# Interface mutations in a nanobody against an E2 ubiquitin-conjugating enzyme

The target is an E2 ubiquitin-conjugating enzyme.

Target sequence: LQSPARFHSWLQEDPPAGVSGAPSENNIMVWNAVIFGPEGTPFEDGTFKLIVEFTEEYPNKPPTVRFVSKMFHPNVYADGSICLDILQNRWSPTYDVSSILTSIQSLLDEPNPNSPANSQAAQLYQENKREYEKRVSAIVEQSWRDS

Starting nanobody sequence: QVQLVESGGGLVQAGGSLRLSCAASGRGADIRRMGWYRQAPGKQRELVAAINHRGRIVYGDFVKGRFTISRGNAKNTVYLQMNSLSVEDTAVYYCAALFRVSGGSYIFVESDGDYWGQGTQVTVSS

All structures and binding outcomes described here are computational predictions, and none has been measured experimentally.

## 1. N52->K

The mutation N52->K, in CDR2, is predicted to weaken binding greatly. In the starting nanobody, N52 hydrogen-bonds to target D45 and lies against target W144, whereas the mutant cannot be placed reliably on the target. Lysine might seem a good partner for aspartate, but its longer chain probably fits poorly where a compact amide serves both neighbours. The starting sequence remains the working design.

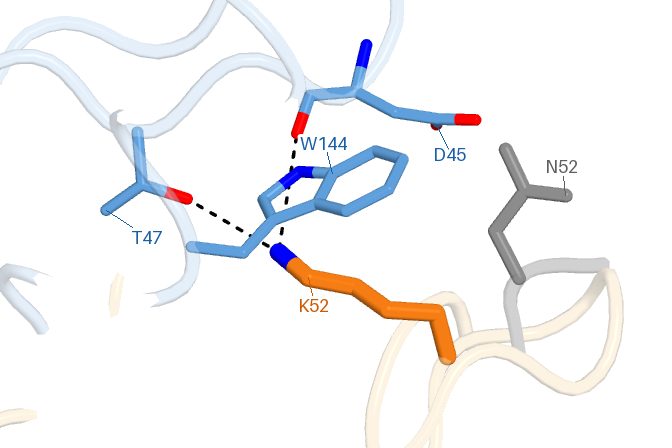
The N52->K site, with the old side chain in gray, the new one in orange, and target D45, T47 and W144 in blue. In every panel, a dashed line is a polar contact in that particular model; the text follows the consensus of the predictions, so the two can differ.

## 2. H53->S/R54->K

With H53->S/R54->K, both in CDR2, predicted binding is essentially unchanged. The nanobody shifts, and serine gives up the hydrogen bond from H53 to target E44. K54 keeps a salt bridge to E44 but lacks the arginine's packing against it and its bridge to target E39. These lost contacts appear dispensable, at least in this combination. Neither mutation is adopted from this mutant.

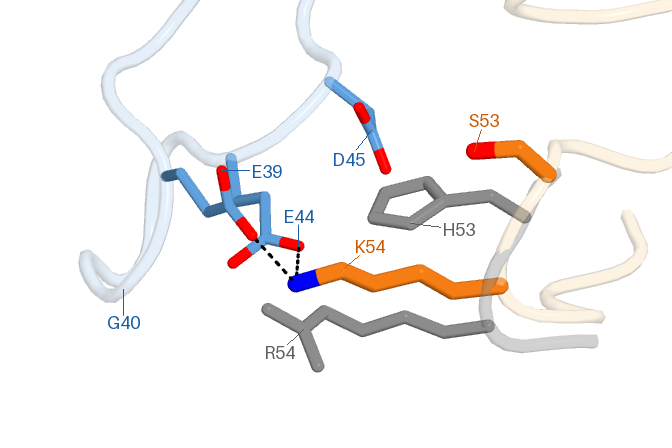
H53->S/R54->K beside target E39, G40, E44 and D45.

## 3. R56->L

R56->L, in CDR2, reduces predicted binding and is set aside. The arginine reaches a target helix, where it hydrogen-bonds to the side chain and backbone of S137, pairs with E141, and rests against E141 and W144. No dependable binding mode emerges with leucine, which suggests that hydrophobic bulk cannot replace the reach, charge and hydrogen-bond donors of arginine.

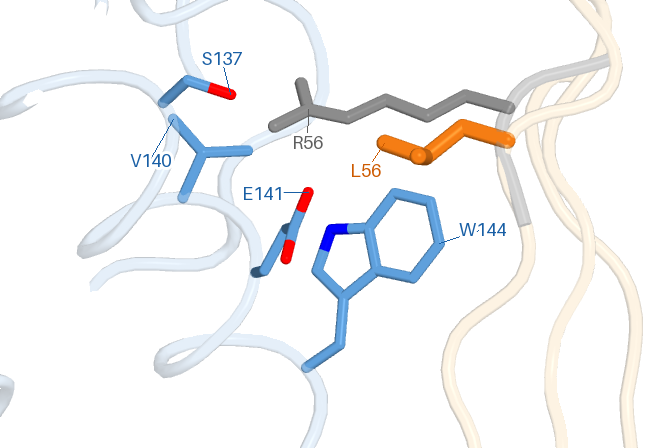
R56->L with target S137, V140, E141 and W144.

## 4. R32->K/R54->K

The pair R32->K/R54->K is predicted to strengthen binding, and this mutant becomes the working design. In CDR1, R32 had formed salt bridges with target E39 and D45, while K32 has no persistent partner. In CDR2, position 54 now pairs with target E44 and D45 instead of E39 and E44. The nanobody repositions, and its R56 gains a salt bridge to target D45.

The benefit may come from a better arrangement of positive charges along this acidic loop, although neither lysine can be credited separately.

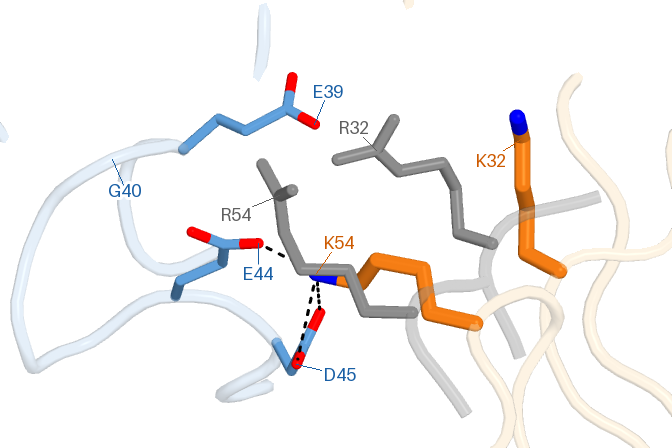
R32->K/R54->K near target E39, G40, E44 and D45.

## 5. R56->Q

Predicted binding is sharply reduced by R56->Q, so the arginine stays. In the working design, this CDR2 residue forms salt bridges with target D45 and E141 and a hydrogen bond with S137. The glutamine mutant has no trustworthy placement. Glutamine can donate hydrogen bonds, but like leucine it is shorter than arginine and neutral, so both results point to a need for a long, positive side chain.

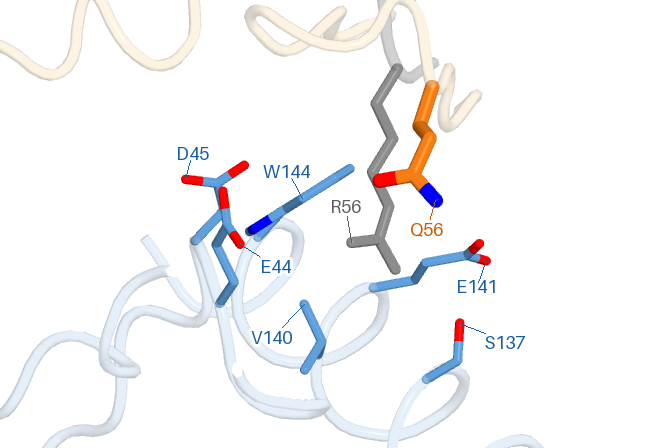
R56->Q among target E44, D45, S137, V140, E141 and W144.

## 6. R33->V/V58->N

R33->V/V58->N is predicted to weaken binding severely and is not retained. Both original residues lie against target W144, R33 from CDR1 and V58 from CDR2, and V58 also meets target E141 and R145. Shortening one side chain and making the other polar plausibly disrupts the packing around the tryptophan. However, the mutant complex is too uncertain to interpret, and the two effects cannot be separated.

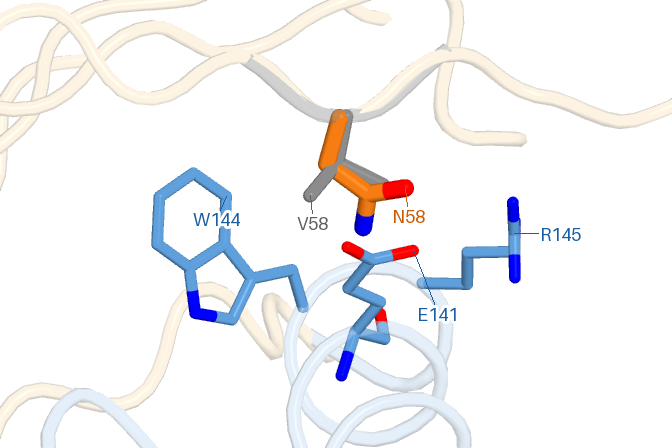
V58->N, with the mutant laid onto the earlier design's pose, beside target E141, W144 and R145.

## 7. S102->G/D112->L

With S102->G/D112->L, both in CDR3, predicted binding is improved, and both mutations enter the working design. Neither position holds a stable target contact before or after the change, so direct contacts do not explain the gain. The pose does move: nanobody R56 settles against target W144, and nanobody G104 forms a main-chain hydrogen bond with target G18. A more flexible loop, or one less negative charge near an acidic target, could contribute.

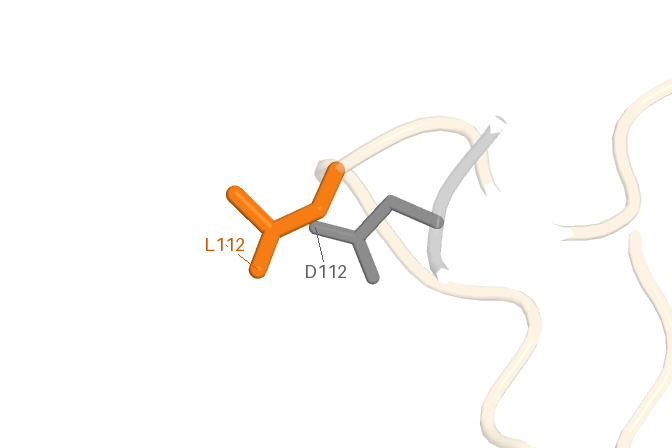
D112->L, with the old binder laid onto the new pose and no target residue close enough to be drawn.

## 8. F108->L/S111->Y

The CDR3 pair F108->L/S111->Y leaves predicted binding about the same and is not carried forward. Neither the old nor the new side chains engage the target consistently. As the pose shifts, target G18 loses both its hydrogen bond with nanobody G104 and its packing with nanobody Y106. That particular arrangement of the loop therefore seems not to be essential.

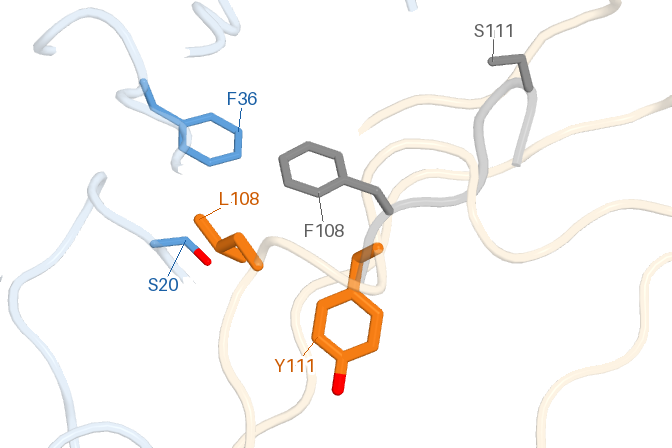
F108->L/S111->Y, with the old binder laid onto the new pose, near target S20 and F36.

## 9. V58->A/F108->V

V58->A/F108->V greatly reduces predicted binding, and the working design stands. Alanine at CDR2 position 58 still meets target E141 and W144 but no longer reaches R145, while CDR3 position 108 has no regular contact in either form.

In the altered pose, nanobody K54 and R56 both lose their salt bridges to target D45, and G104 loses its bond to target G18. New contacts from R56 to the backbone of target S137 and from Y106 to target Q12 evidently do not compensate. The smaller side chain at 58 is the likelier cause, though it is not tested alone.

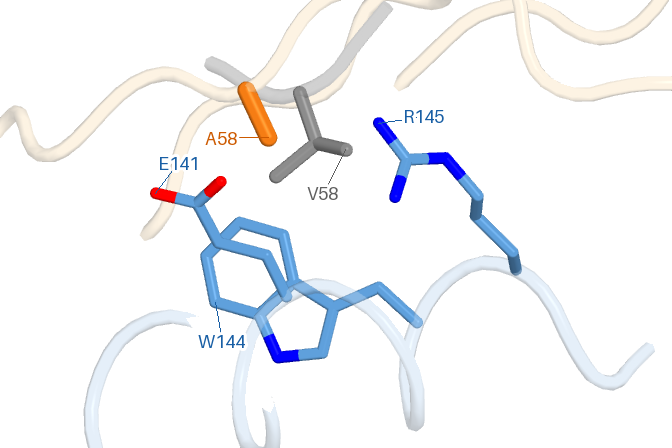
V58->A against target E141, W144 and R145.

## 10. V58->A/S105->G

V58->A/S105->G is predicted to weaken binding substantially and is also discarded. A58 again falls short of target R145. In CDR3, position 105 merely trades a glancing contact with target P15 for similar ones with A17 and G18. The nanobody moves, bringing its R56 against target V140 and detaching its G104 and Y106 from target G18.

Two large losses now share V58->A. This supports the inference that the branched valine fills space against the target helix that alanine cannot.

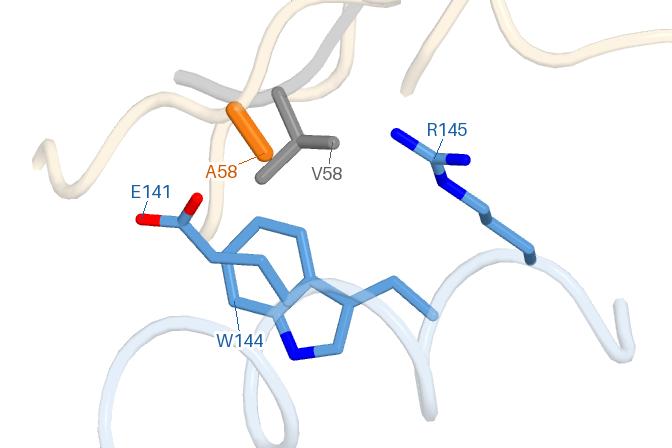
The V58->A site in this mutant, with target E141, W144 and R145.

## 11. D114->F

D114->F, in CDR3, is predicted to strengthen binding and joins the working design. The aspartate had no lasting contact, and the phenylalanine only grazes target T47 and S147. The larger change lies elsewhere in the loop. In the shifted pose, nanobody V101 forms a main-chain hydrogen bond with target G18 and packs against G18 and F36, taking over from nanobody G104 and Y106.

The gain belongs to this single mutation, but its mechanism is probably indirect. Exchanging a carboxylate for an aromatic ring may let CDR3 lie more favourably on the target.

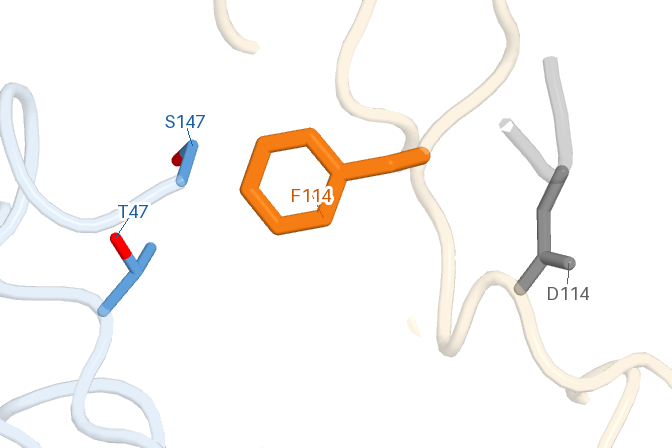
D114->F, with the old binder laid onto the new pose, near target T47 and S147.

## 12. E110->H/L112->D

Predicted binding is reduced by E110->H/L112->D, so neither CDR3 mutation is kept. Although L112 had no stable partner when introduced, in the current working design it rests on target strand residues S20, G21, N32 and A33. Restoring aspartate removes this packing, and framework Y37 loses its hydrogen bond to target S147. Position 110 is unengaged in either form. The simplest reading is that this strand surface suits a nonpolar side chain better than a charge that is costly to desolvate.

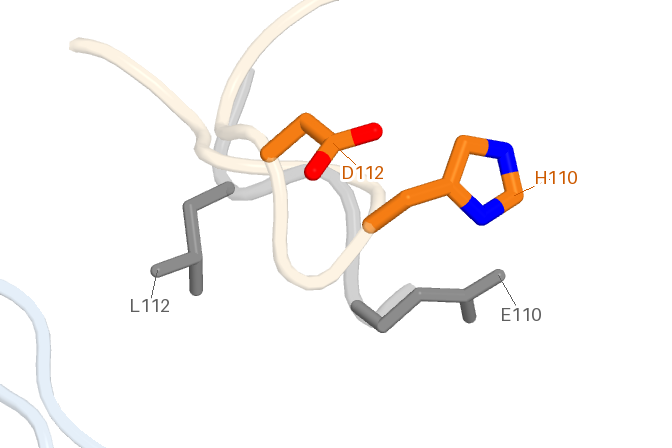
E110->H/L112->D, with the old binder laid onto the new pose and no target residue near enough to be drawn.

## 13. I51->N/K54->R

For I51->N/K54->R, in CDR2, predicted binding is effectively unchanged, and the working design is kept. Position 51 only brushes target W144, whether it is isoleucine or asparagine. Arginine at 54 reproduces the lysine's salt bridges with target E39, E44 and D45 and adds packing against E44. In this background the two basic residues appear interchangeable.

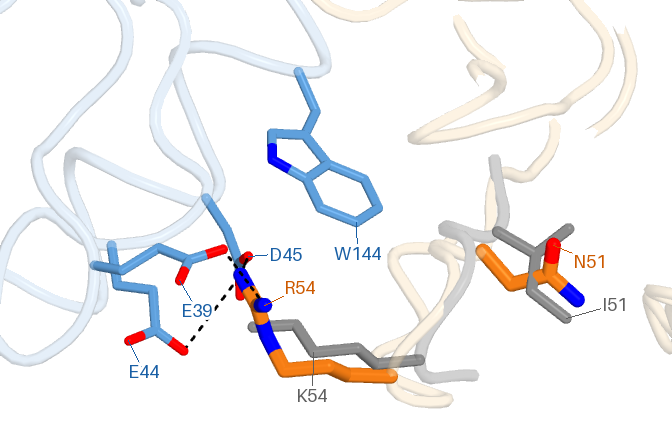
I51->N/K54->R with target E39, E44, D45 and W144.

## 14. K54->S/F108->V

K54->S/F108->V makes no appreciable difference to predicted binding and is not adopted. Serine forfeits the salt bridges from K54 to target E39, E44 and D45, while position 108 remains without a regular partner. Elsewhere, nanobody F114 packs more fully against target T47, and Y37 loses its hydrogen bond to target S147.

The contacts alone would suggest a penalty. Salt bridges near solvent often contribute little net energy, which may explain the tolerance at 54. The result also makes F108->V a less likely cause of the loss in mutant 9.

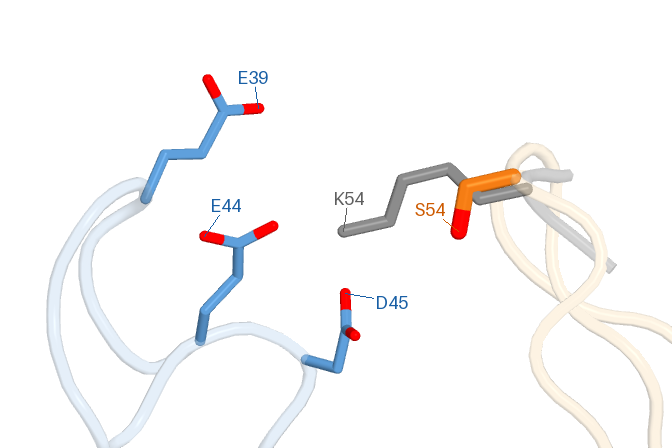
K54->S beside target E39, E44 and D45.

## 15. R33->W/G103->Y

R33->W/G103->Y is predicted to weaken binding drastically and is rejected. In CDR1, R33 hydrogen-bonds to target T47 and lies against W144, while G103 in CDR3 lightly touches target P15 and P16. The mutant yields no reliable complex, and either bulky ring could be responsible. Still, both mutants that replace R33 fare very poorly, consistent with a need for its slender chain and polar tip.

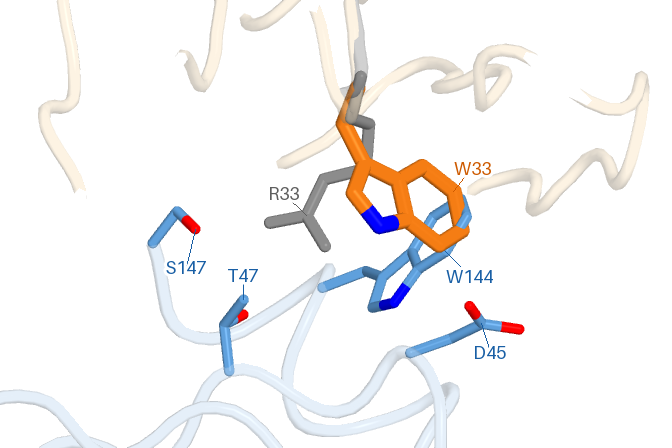
R33->W, with the mutant laid onto the earlier design's pose, among target D45, T47, W144 and S147.

## 16. N52->H/Y106->N

With N52->H/Y106->N, predicted binding is greatly reduced, and the working design is retained. In that design, CDR2 residue N52 still hydrogen-bonds to target D45 and lies against W144, whereas Y106 in CDR3 no longer has a persistent contact. The mutant's placement is uncertain, but position 52 is the more probable source of the loss. Histidine, like lysine, is larger than asparagine and may not fit between these target residues.

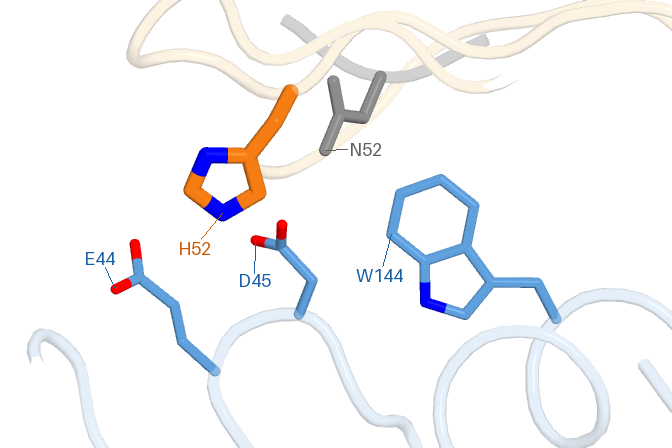
N52->H with target E44, D45 and W144.

## The resulting design and the target's preferences

The best design overall is mutant 11, which carries R32->K/R54->K/S102->G/D112->L/D114->F relative to the start. Its predicted binding is greatly improved over the starting nanobody, and its interface is modelled with confidence.

Final nanobody sequence: QVQLVESGGGLVQAGGSLRLSCAASGRGADIKRMGWYRQAPGKQRELVAAINHKGRIVYGDFVKGRFTISRGNAKNTVYLQMNSLSVEDTAVYYCAALFRVGGGSYIFVESLGFYWGQGTQVTVSS

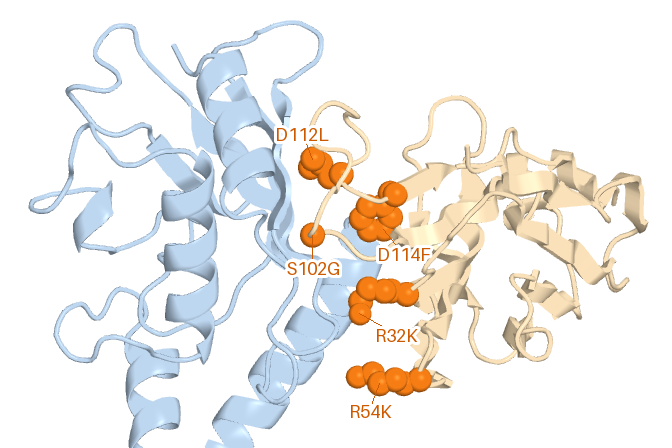
The whole final complex, with the target in pale blue, the binder in pale orange and the side chains that differ from the start as orange spheres.

The predictions favour a binder that closely surrounds target W144, here using R33, L47, A50, N52, R56 and V58. Position 52 is best served by a compact amide that also hydrogen-bonds to target D45, and position 56 by a long, positive side chain that reaches target D45, S137 and E141. Single mutations support both preferences. Paired mutations further suggest keeping a branched hydrophobic residue at 58 and an arginine at 33, directed toward target T47. Nanobody Y37 contacts target W144 and S147, and nanobody Y59 and D61 hold target R145, although these positions are not varied.

In CDR3, the predictions favour nonpolar residues over aspartate at 112 and 114, with L112 covering the target strands, L98 and V101 against target F36, and the V101 backbone bonded to target G18. Nanobody K32 and K54 complement the acidic target loop, but the charge at 54 appears optional, and positions 51, 53, 108 and 111 also tolerate the substitutions tried. The changes to avoid, according to the predictions, are enlarging N52, making R56 shorter and neutral, shrinking V58 or making it polar, replacing R33 with a hydrophobic residue, and returning negative charge to 112 or 114.